# Shaping a nanobody against a DUF4402 protein

A glutamate on one strand of the target, a DUF4402 domain-containing protein from Pseudomonadota, sits against the CDR2 loop of the starting nanobody. Elsewhere, CDR3 pairs backbone to backbone with another target strand.

The target sequence is: MKNLIRVGAAGTAMVIAMGLSPAAMAAATANSNATVEILKPIQLENISGLDFGAIAVNTAGTIALSTDNVANCTGGIVCTGTTQISEFRVFNGTAGKTVTITMPNNLDLVSTAAVNPASPTAAEKVELSNFTTNAASRSVTVNGNTATVREVTLSNNAAAEANFKLGGTLNFDGSEAAGTYNGTFGVTVEYS

The starting nanobody is: QVQLVQSGGGLVQAGGSLRLSCAASVRISDFNNMGWYRQAPGKQRELVADITSRGITNYADSGKGRFTISRDNAKNTVYLQMNRLKPEDTAVYYCHATINRGLLISAWGQGTQVTVSS

The predicted pose of the binder on its target:
Amino acid sequence: MKNLIRVGAAGTAMVIAMGLSPAAMAAATANSNATVEILKPIQLENISGLDFGAIAVNTAGTIALSTDNVANCTGGIVCTGTTQISEFRVFNGTAGKTVTITMPNNLDLVSTAAVNPASPTAAEKVELSNFTTNAASRSVTVNGNTATVREVTLSNNAAAEANFKLGGTLNFDGSEAAGTYNGTFGVTVEYS
Amino acid sequence: QVQLVQSGGGLVQAGGSLRLSCAASVRISDFNNMGWYRQAPGKQRELVADITSRGITNYADSGKGRFTISRDNAKNTVYLQMNRLKPEDTAVYYCHATINRGLLISAWGQGTQVTVSS
Repeated sequence: MKNLIRVGAAGTAMVIAMGLSPAAMAAATANSNATVEILKPIQLENISGLDFGAIAVNTAGTIALSTDNVANCTGGIVCTGTTQISEFRVFNGTAGKTVTITMPNNLDLVSTAAVNPASPTAAEKVELSNFTTNAASRSVTVNGNTATVREVTLSNNAAAEANFKLGGTLNFDGSEAAGTYNGTFGVTVEYS
Repeated sequence: QVQLVQSGGGLVQAGGSLRLSCAASVRISDFNNMGWYRQAPGKQRELVADITSRGITNYADSGKGRFTISRDNAKNTVYLQMNRLKPEDTAVYYCHATINRGLLISAWGQGTQVTVSS
């Protein structure tokens, strides 16, 4: 005689004790853990701007400013001015955590003498491109494409801070009018 | 996914011309840089030409004066016009682009064979 009793989750009213071994009637318990980590909201400030100094443009060329504030000029560009590298500070985070940096896109610097600053002519703008950083980098794959991640690690103390620098390249086609050129760029940071 | 789809290669006699095309799956105005590379059998992949988001061009010496890179933002396409082709230009040509979407993403086209017969 088979003493097999099936108890459905659908509320079969059968008493499970009927003809079952004591082990089949035993309640089963398993434990799981719940965990959360709460991170401090990070803050970001700009310490210094990116200044390529003064240059003479004879013909097309570039000026690249490294994160060590070293200017490298090519083509018809003569570099004579004092330069400044851009620097940022991440702070007030959770100590020892890693923060990812989103680098700026290319942009135009626009002459202060531009007739229509919202729509400058080729002679009234200079492209700023090829942003670099001294932050650490690593390669990852995103949807079949290679991507570069830039990261800093927050100090392991109450300040929970890290600094990083940005360099870049100005591209001249040789038609640019003399004058001062300005633009604004930004970075975004978030926990990794 | 950023995809680059190439066309326009083939066989041509020395002194001839070809135009390569590279169509992007996203707006090319969003790219930081786009360019063309080539790889001949037994050689490393080398830059041929690139173009910045503002349209500033740069050419490797091997094609300077013969090759022209251009872009059409409305068609999401970058072109390489190759004139006065030489047998030494025989290679697989690759379109390349970078785009910043939180991370700096690098994308490559599938490659297009260019063969220049003497």

Numbering runs sequentially along each chain, not by an antibody scheme, and that glutamate is Glu127. Every structure, gain, loss and tie here is computed rather than measured. Each step makes replacements in the current lead, the best binder so far.

## CDR2 and the paired strand

Do Thr52 to Ile, Ile105 to Leu and Ser106 to Tyr together strengthen, weaken or preserve binding? They weaken it greatly, by this estimate, and the starting design stays.

Originally, Thr52 in CDR2 hydrogen-bonds to target Glu127, while in CDR3 Ile105 rests on target Asn145 and Ser106 pairs with the backbone of target Thr146. The variant cannot be placed reliably, so contacts cannot identify the culprit.

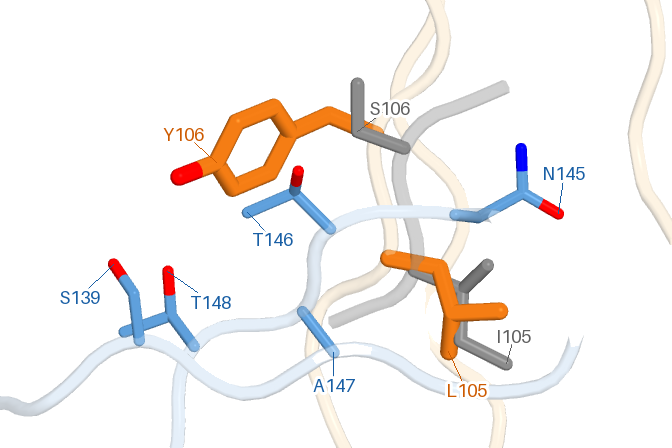
Ser106 to Tyr and Ile105 to Leu near target Asn145 and Thr146, with old side chains gray, new ones orange and target residues blue. The close-ups each come from a single predicted structure, whose polar contacts are dashed; the text follows the consensus of the predictions, so the two can differ.

Does Thr52 to Leu help, hurt or do nothing? It is predicted to help, and this variant becomes the current lead.

Leucine gives up the hydrogen bond to target Glu127 but still lies against that residue, and now reaches target Ser129 and Asn171. The broader packing plausibly outweighs the lost bond, since even polar side chains offer carbon atoms to lean on.

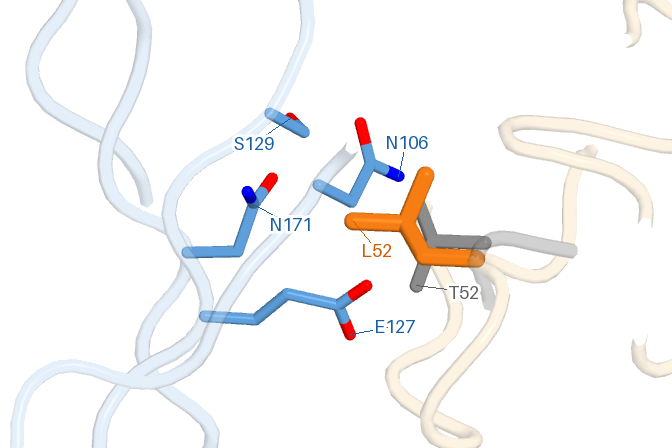
Thr52 to Leu among target Glu127, Ser129 and Asn171.

Is the combination of Asn100 to Thr, Leu103 to Ile and Leu104 to Glu neutral? No, it is modelled as detrimental and is set aside.

In CDR3, Thr100 loses asparagine's bond to the backbone of target Met103, and Ile103 touches target Ala147 but no longer Val149. Glu104 gains a salt bridge with target Arg150 and contact with Met103, which apparently do not make up the overall cost.

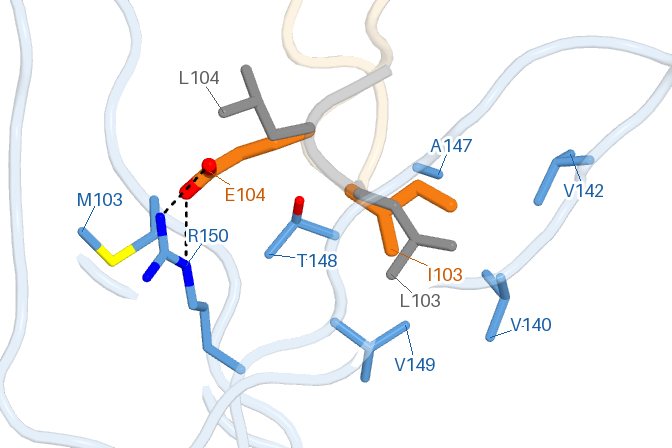
Leu104 to Glu and Leu103 to Ile near target Ala147, Val149 and Arg150.

Suppose you could order Leu104 to Asn alone: would it bind better or worse than the current lead? Worse; predicted binding drops, so leucine stays.

Both residues pair with the backbone of target Thr148, but the binder's Asn100 loses its hydrogen bond to target Asn105. Asparagine favors strand geometry less than leucine does, so it may unsettle the loop.

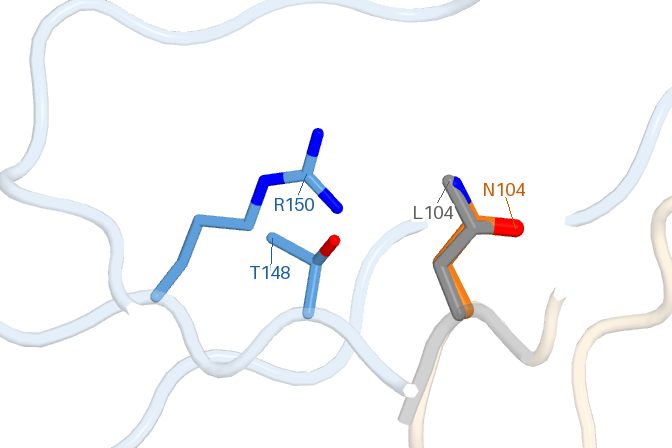
Leu104 to Asn beside target Thr148 and Arg150.

## Around target Asn171 and along CDR3

Would you keep or drop a variant with Leu52 to Val, Ser53 to Thr and Asn58 to Gln? Either way; computed binding hardly shifts, and the current lead stands.

Val52 touches the same target residues as leucine, and Thr53 adds a hydrogen bond to target Asn106. Gln58 trades a bond to target Asn171 for one to the Gly61 backbone, and rests on Thr62. These conservative replacements may simply balance out.

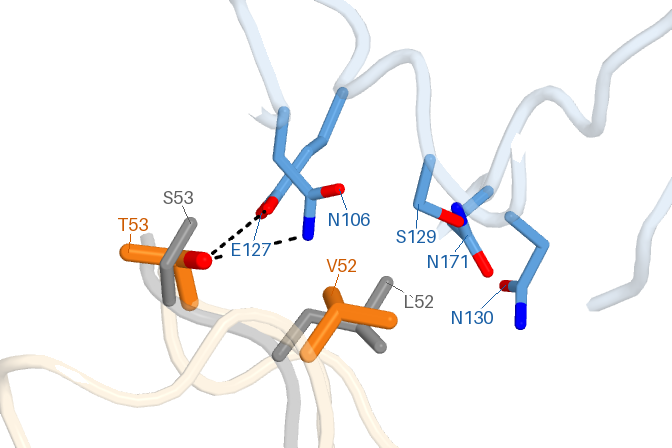
Leu52 to Val and Ser53 to Thr near target Asn106, Glu127 and Asn171.

Where does Ile56 to Val with Leu104 to Thr belong: stronger binder, weaker binder or no change? Weaker binder, as predicted, so neither is carried forward.

The smaller Val56 still meets target Asn171. Thr104 keeps its backbone pairing and adds a hydrogen bond to target Arg150, while the binder's Asn100 rearranges its bonds along target Met103 to Asn105. Again a polar residue at 104 accompanies a loss, though valine may share the blame.

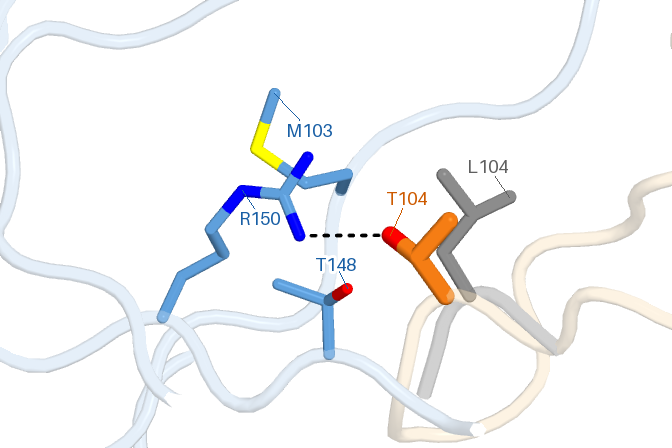
Leu104 to Thr with target Met103, Thr148 and Arg150.

What is your best estimate for Ile56 to Ser, Leu103 to Phe and Ile105 to Lys together? Computed binding weakens sharply, and the variant is dropped.

In the current lead, these aliphatic side chains cover target Asn171, the Ala147 and Val149 pair, and Asn145, respectively. Two become polar and one grows bulkier, but without a dependable model of the complex, their effects cannot be traced.

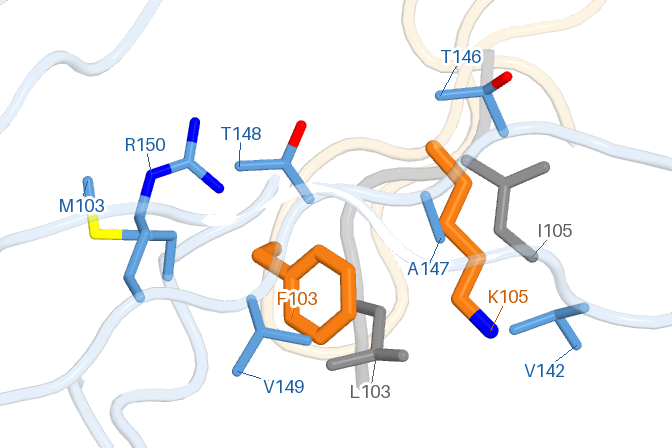
Leu103 to Phe and Ile105 to Lys, laid onto the earlier pose near target Val142, Ala147 and Val149.

How would you rate Arg54 to Val with Ile56 to Thr: helpful, harmful or neutral? Very harmful, by prediction, so the current lead remains.

Arg54 forms a salt bridge with target Asp108 and lies along Glu127. Valine has neither the charge nor the reach for this, a likely cost. However, Thr56 also alters the residue against target Asn171, and no trustworthy pose emerges.

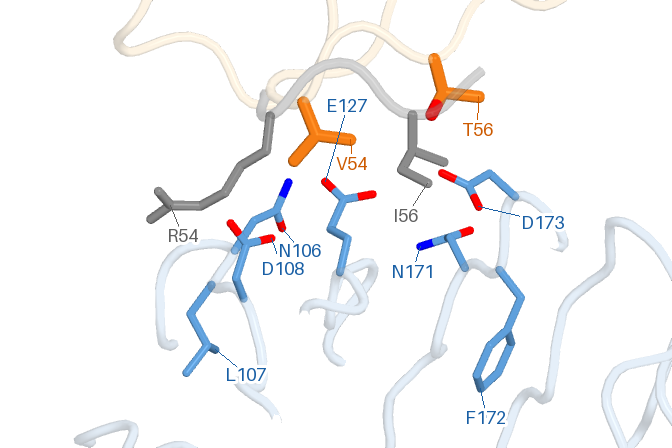
Arg54 to Val and Ile56 to Thr near target Asp108, Glu127 and Asn171.

Is it neutral to combine Leu52 to Trp, Asn100 to Pro and Gly102 to Ile? No, the expected damage is large, and all three are discarded.

The variant's placement is uncertain. Tryptophan could crowd target Glu127 and Ser129, proline cannot donate the hydrogen bond that Asn100 gives target Met103, and isoleucine may restrict the loop where glycine grazes target Ile101 and Thr102.

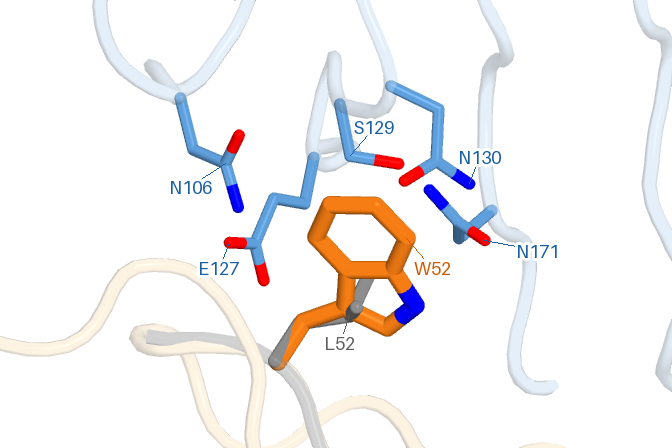
Leu52 to Trp, laid onto the earlier pose among target Glu127, Ser129 and Asn171.

## The nonpolar patch and the acidic patch

If you ordered Leu103 to Ile by itself, should you expect better or worse binding? Worse; modelled binding falls, and the replacement is not kept.

Both isomers touch target Ala147 and Val149, so local contacts do not explain the result. Over in CDR2, the binder's Ser53 loses a backbone hydrogen bond to target Glu127, perhaps because the nanobody sits a little differently.

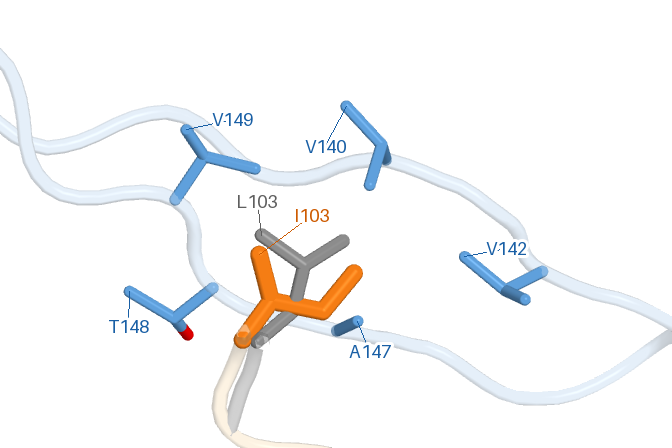
Leu103 to Ile near target Val140, Val142, Ala147 and Val149.

Would you keep or drop Ile56 to His with Ser106 to Glu? Keep it; predicted binding improves greatly, making this the current lead.

Where isoleucine meets only target Asn171, His56 also contacts Glu127, Phe172 and Asp173, and makes a backbone hydrogen bond to Glu127. The binder's Gly55 gains such a bond too, and Arg54 spreads onto target Asn106 and Leu107. Glu106 simply retains the pairing with target Thr146. A flat, polar ring seems well suited to the acidic patch, although no step separates the two replacements.

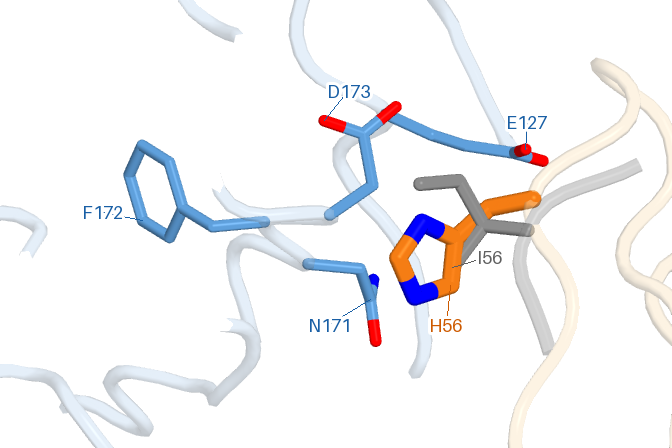
Ile56 to His with target Glu127, Asn171, Phe172 and Asp173.

Into which bin do Arg101 to Thr, Gly102 to Val and Leu103 to Phe go together: stronger, weaker or unchanged? Stronger, by computation, and all three enter the current lead.

Phe103 leaves target Ala147, keeps Val149 and reaches Val140 and Val142. Val102 settles on target Thr100, while Thr101 brushes Thr102, replacing an arginine with no steady partner. Burying more nonpolar surface probably outweighs losses such as a hydrogen bond from the binder's Ser53 to target Glu127. Phe103 also appears in an earlier rejected combination, so a failed group need not condemn each member.

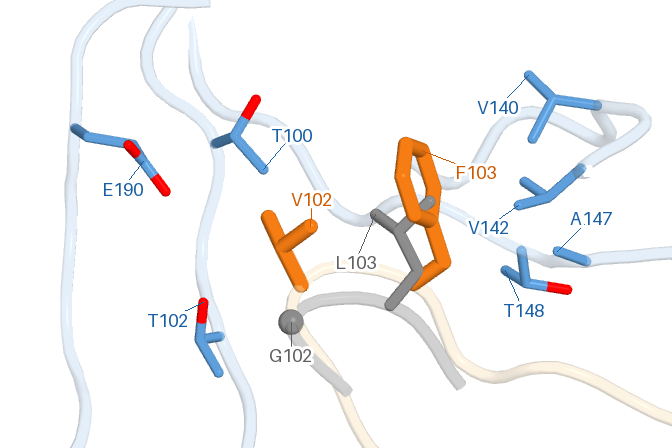
Leu103 to Phe and Gly102 to Val near target Thr100, Val140 and Val142.

## Target Glu127 and the CDR1 edge

Does Leu52 to Arg strengthen, weaken or preserve binding? It weakens it severely, by this estimate, so leucine is retained.

Arginine hydrogen-bonds to target Ser129 but forms no salt bridge with Glu127 and leaves Asn171. The binder's Ser53 and Gly55 lose their backbone bonds to target Glu127, and His56 loses touch with target Asp173. The long side chain appears to displace CDR2, despite the opposite charge nearby.

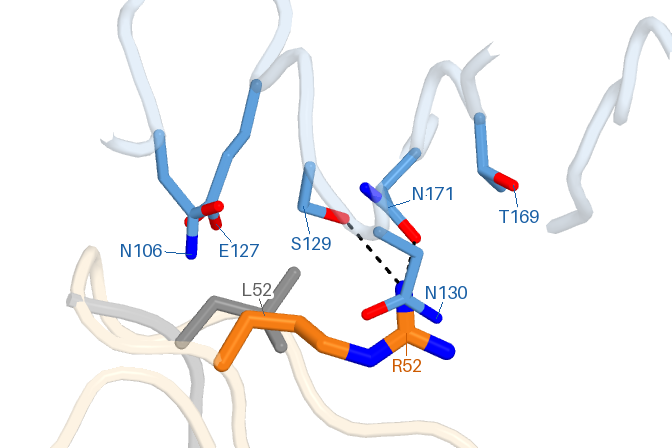
Leu52 to Arg among target Glu127, Ser129 and Asn171.

Does Asn33 to Thr help, hurt or leave things alone? It is neutral in the prediction, and the current lead stays.

Asn33 in CDR1 hydrogen-bonds to target Asn130, whereas threonine finds no lasting contact. That bond seems to contribute little, perhaps because water can substitute for it.

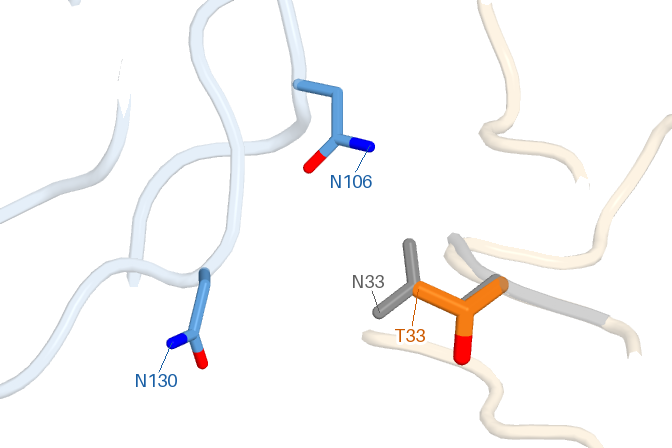
Asn33 to Thr near target Asn106 and Asn130.

Is Asn32 to Ser with Gly55 to Ser a neutral change? Yes, about neutral as modelled, and neither is adopted.

Binder positions 32 and 55 keep their backbone hydrogen bonds to target Asn106 and Glu127, respectively. Such bonds need no particular side chain, which may explain the tolerance.

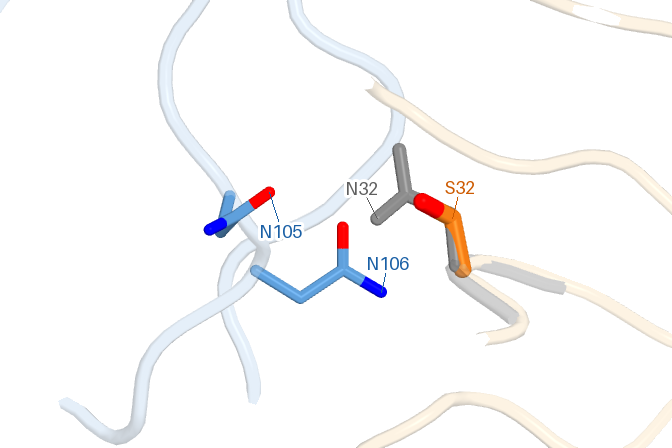
Asn32 to Ser beside target Asn105 and Asn106.

## The whole interface

The best design carries Thr52 to Leu, Ile56 to His, Arg101 to Thr, Gly102 to Val, Leu103 to Phe and Ser106 to Glu. It is predicted to bind far better than the start, with a confidently modelled interface.

Its sequence is: QVQLVQSGGGLVQAGGSLRLSCAASVRISDFNNMGWYRQAPGKQRELVADILSRGHTNYADSGKGRFTISRDNAKNTVYLQMNRLKPEDTAVYYCHATINTVFLIEAWGQGTQVTVSS

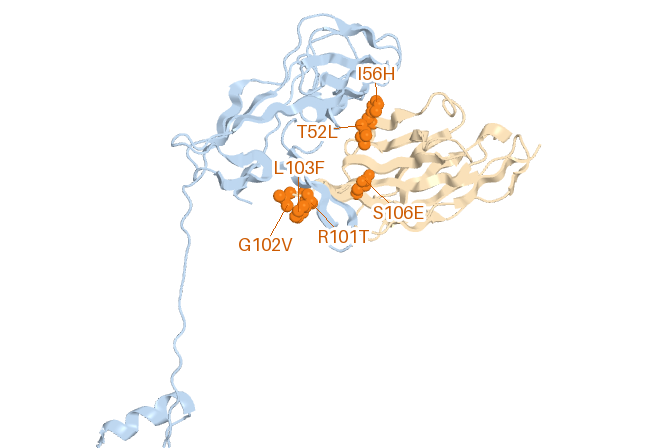
The final complex, with the target pale blue, the binder pale orange and side chains that differ from the start as orange spheres.

The predictions favor a CDR2 held against target Glu127 by backbone hydrogen bonds. That loop does best with a moderately sized aliphatic residue at 52, Arg54 reaching target Asp108, and His56, tested only alongside Glu106, covering target Asn171 to Asp173.

In CDR3, they favor backbone pairing from 104 and 106 to target Thr148 and Thr146, Asn100 bonding to the target's Met103 to Asn105 loop, and the Thr101, Val102 and Phe103 group, with its ring on the target's valines. They argue against arginine at binder position 52, isoleucine at 103 and asparagine at 104. Less certainly, they discourage other polar residues at 104, even those that reach target Arg150, and giving up the salt bridge at 54.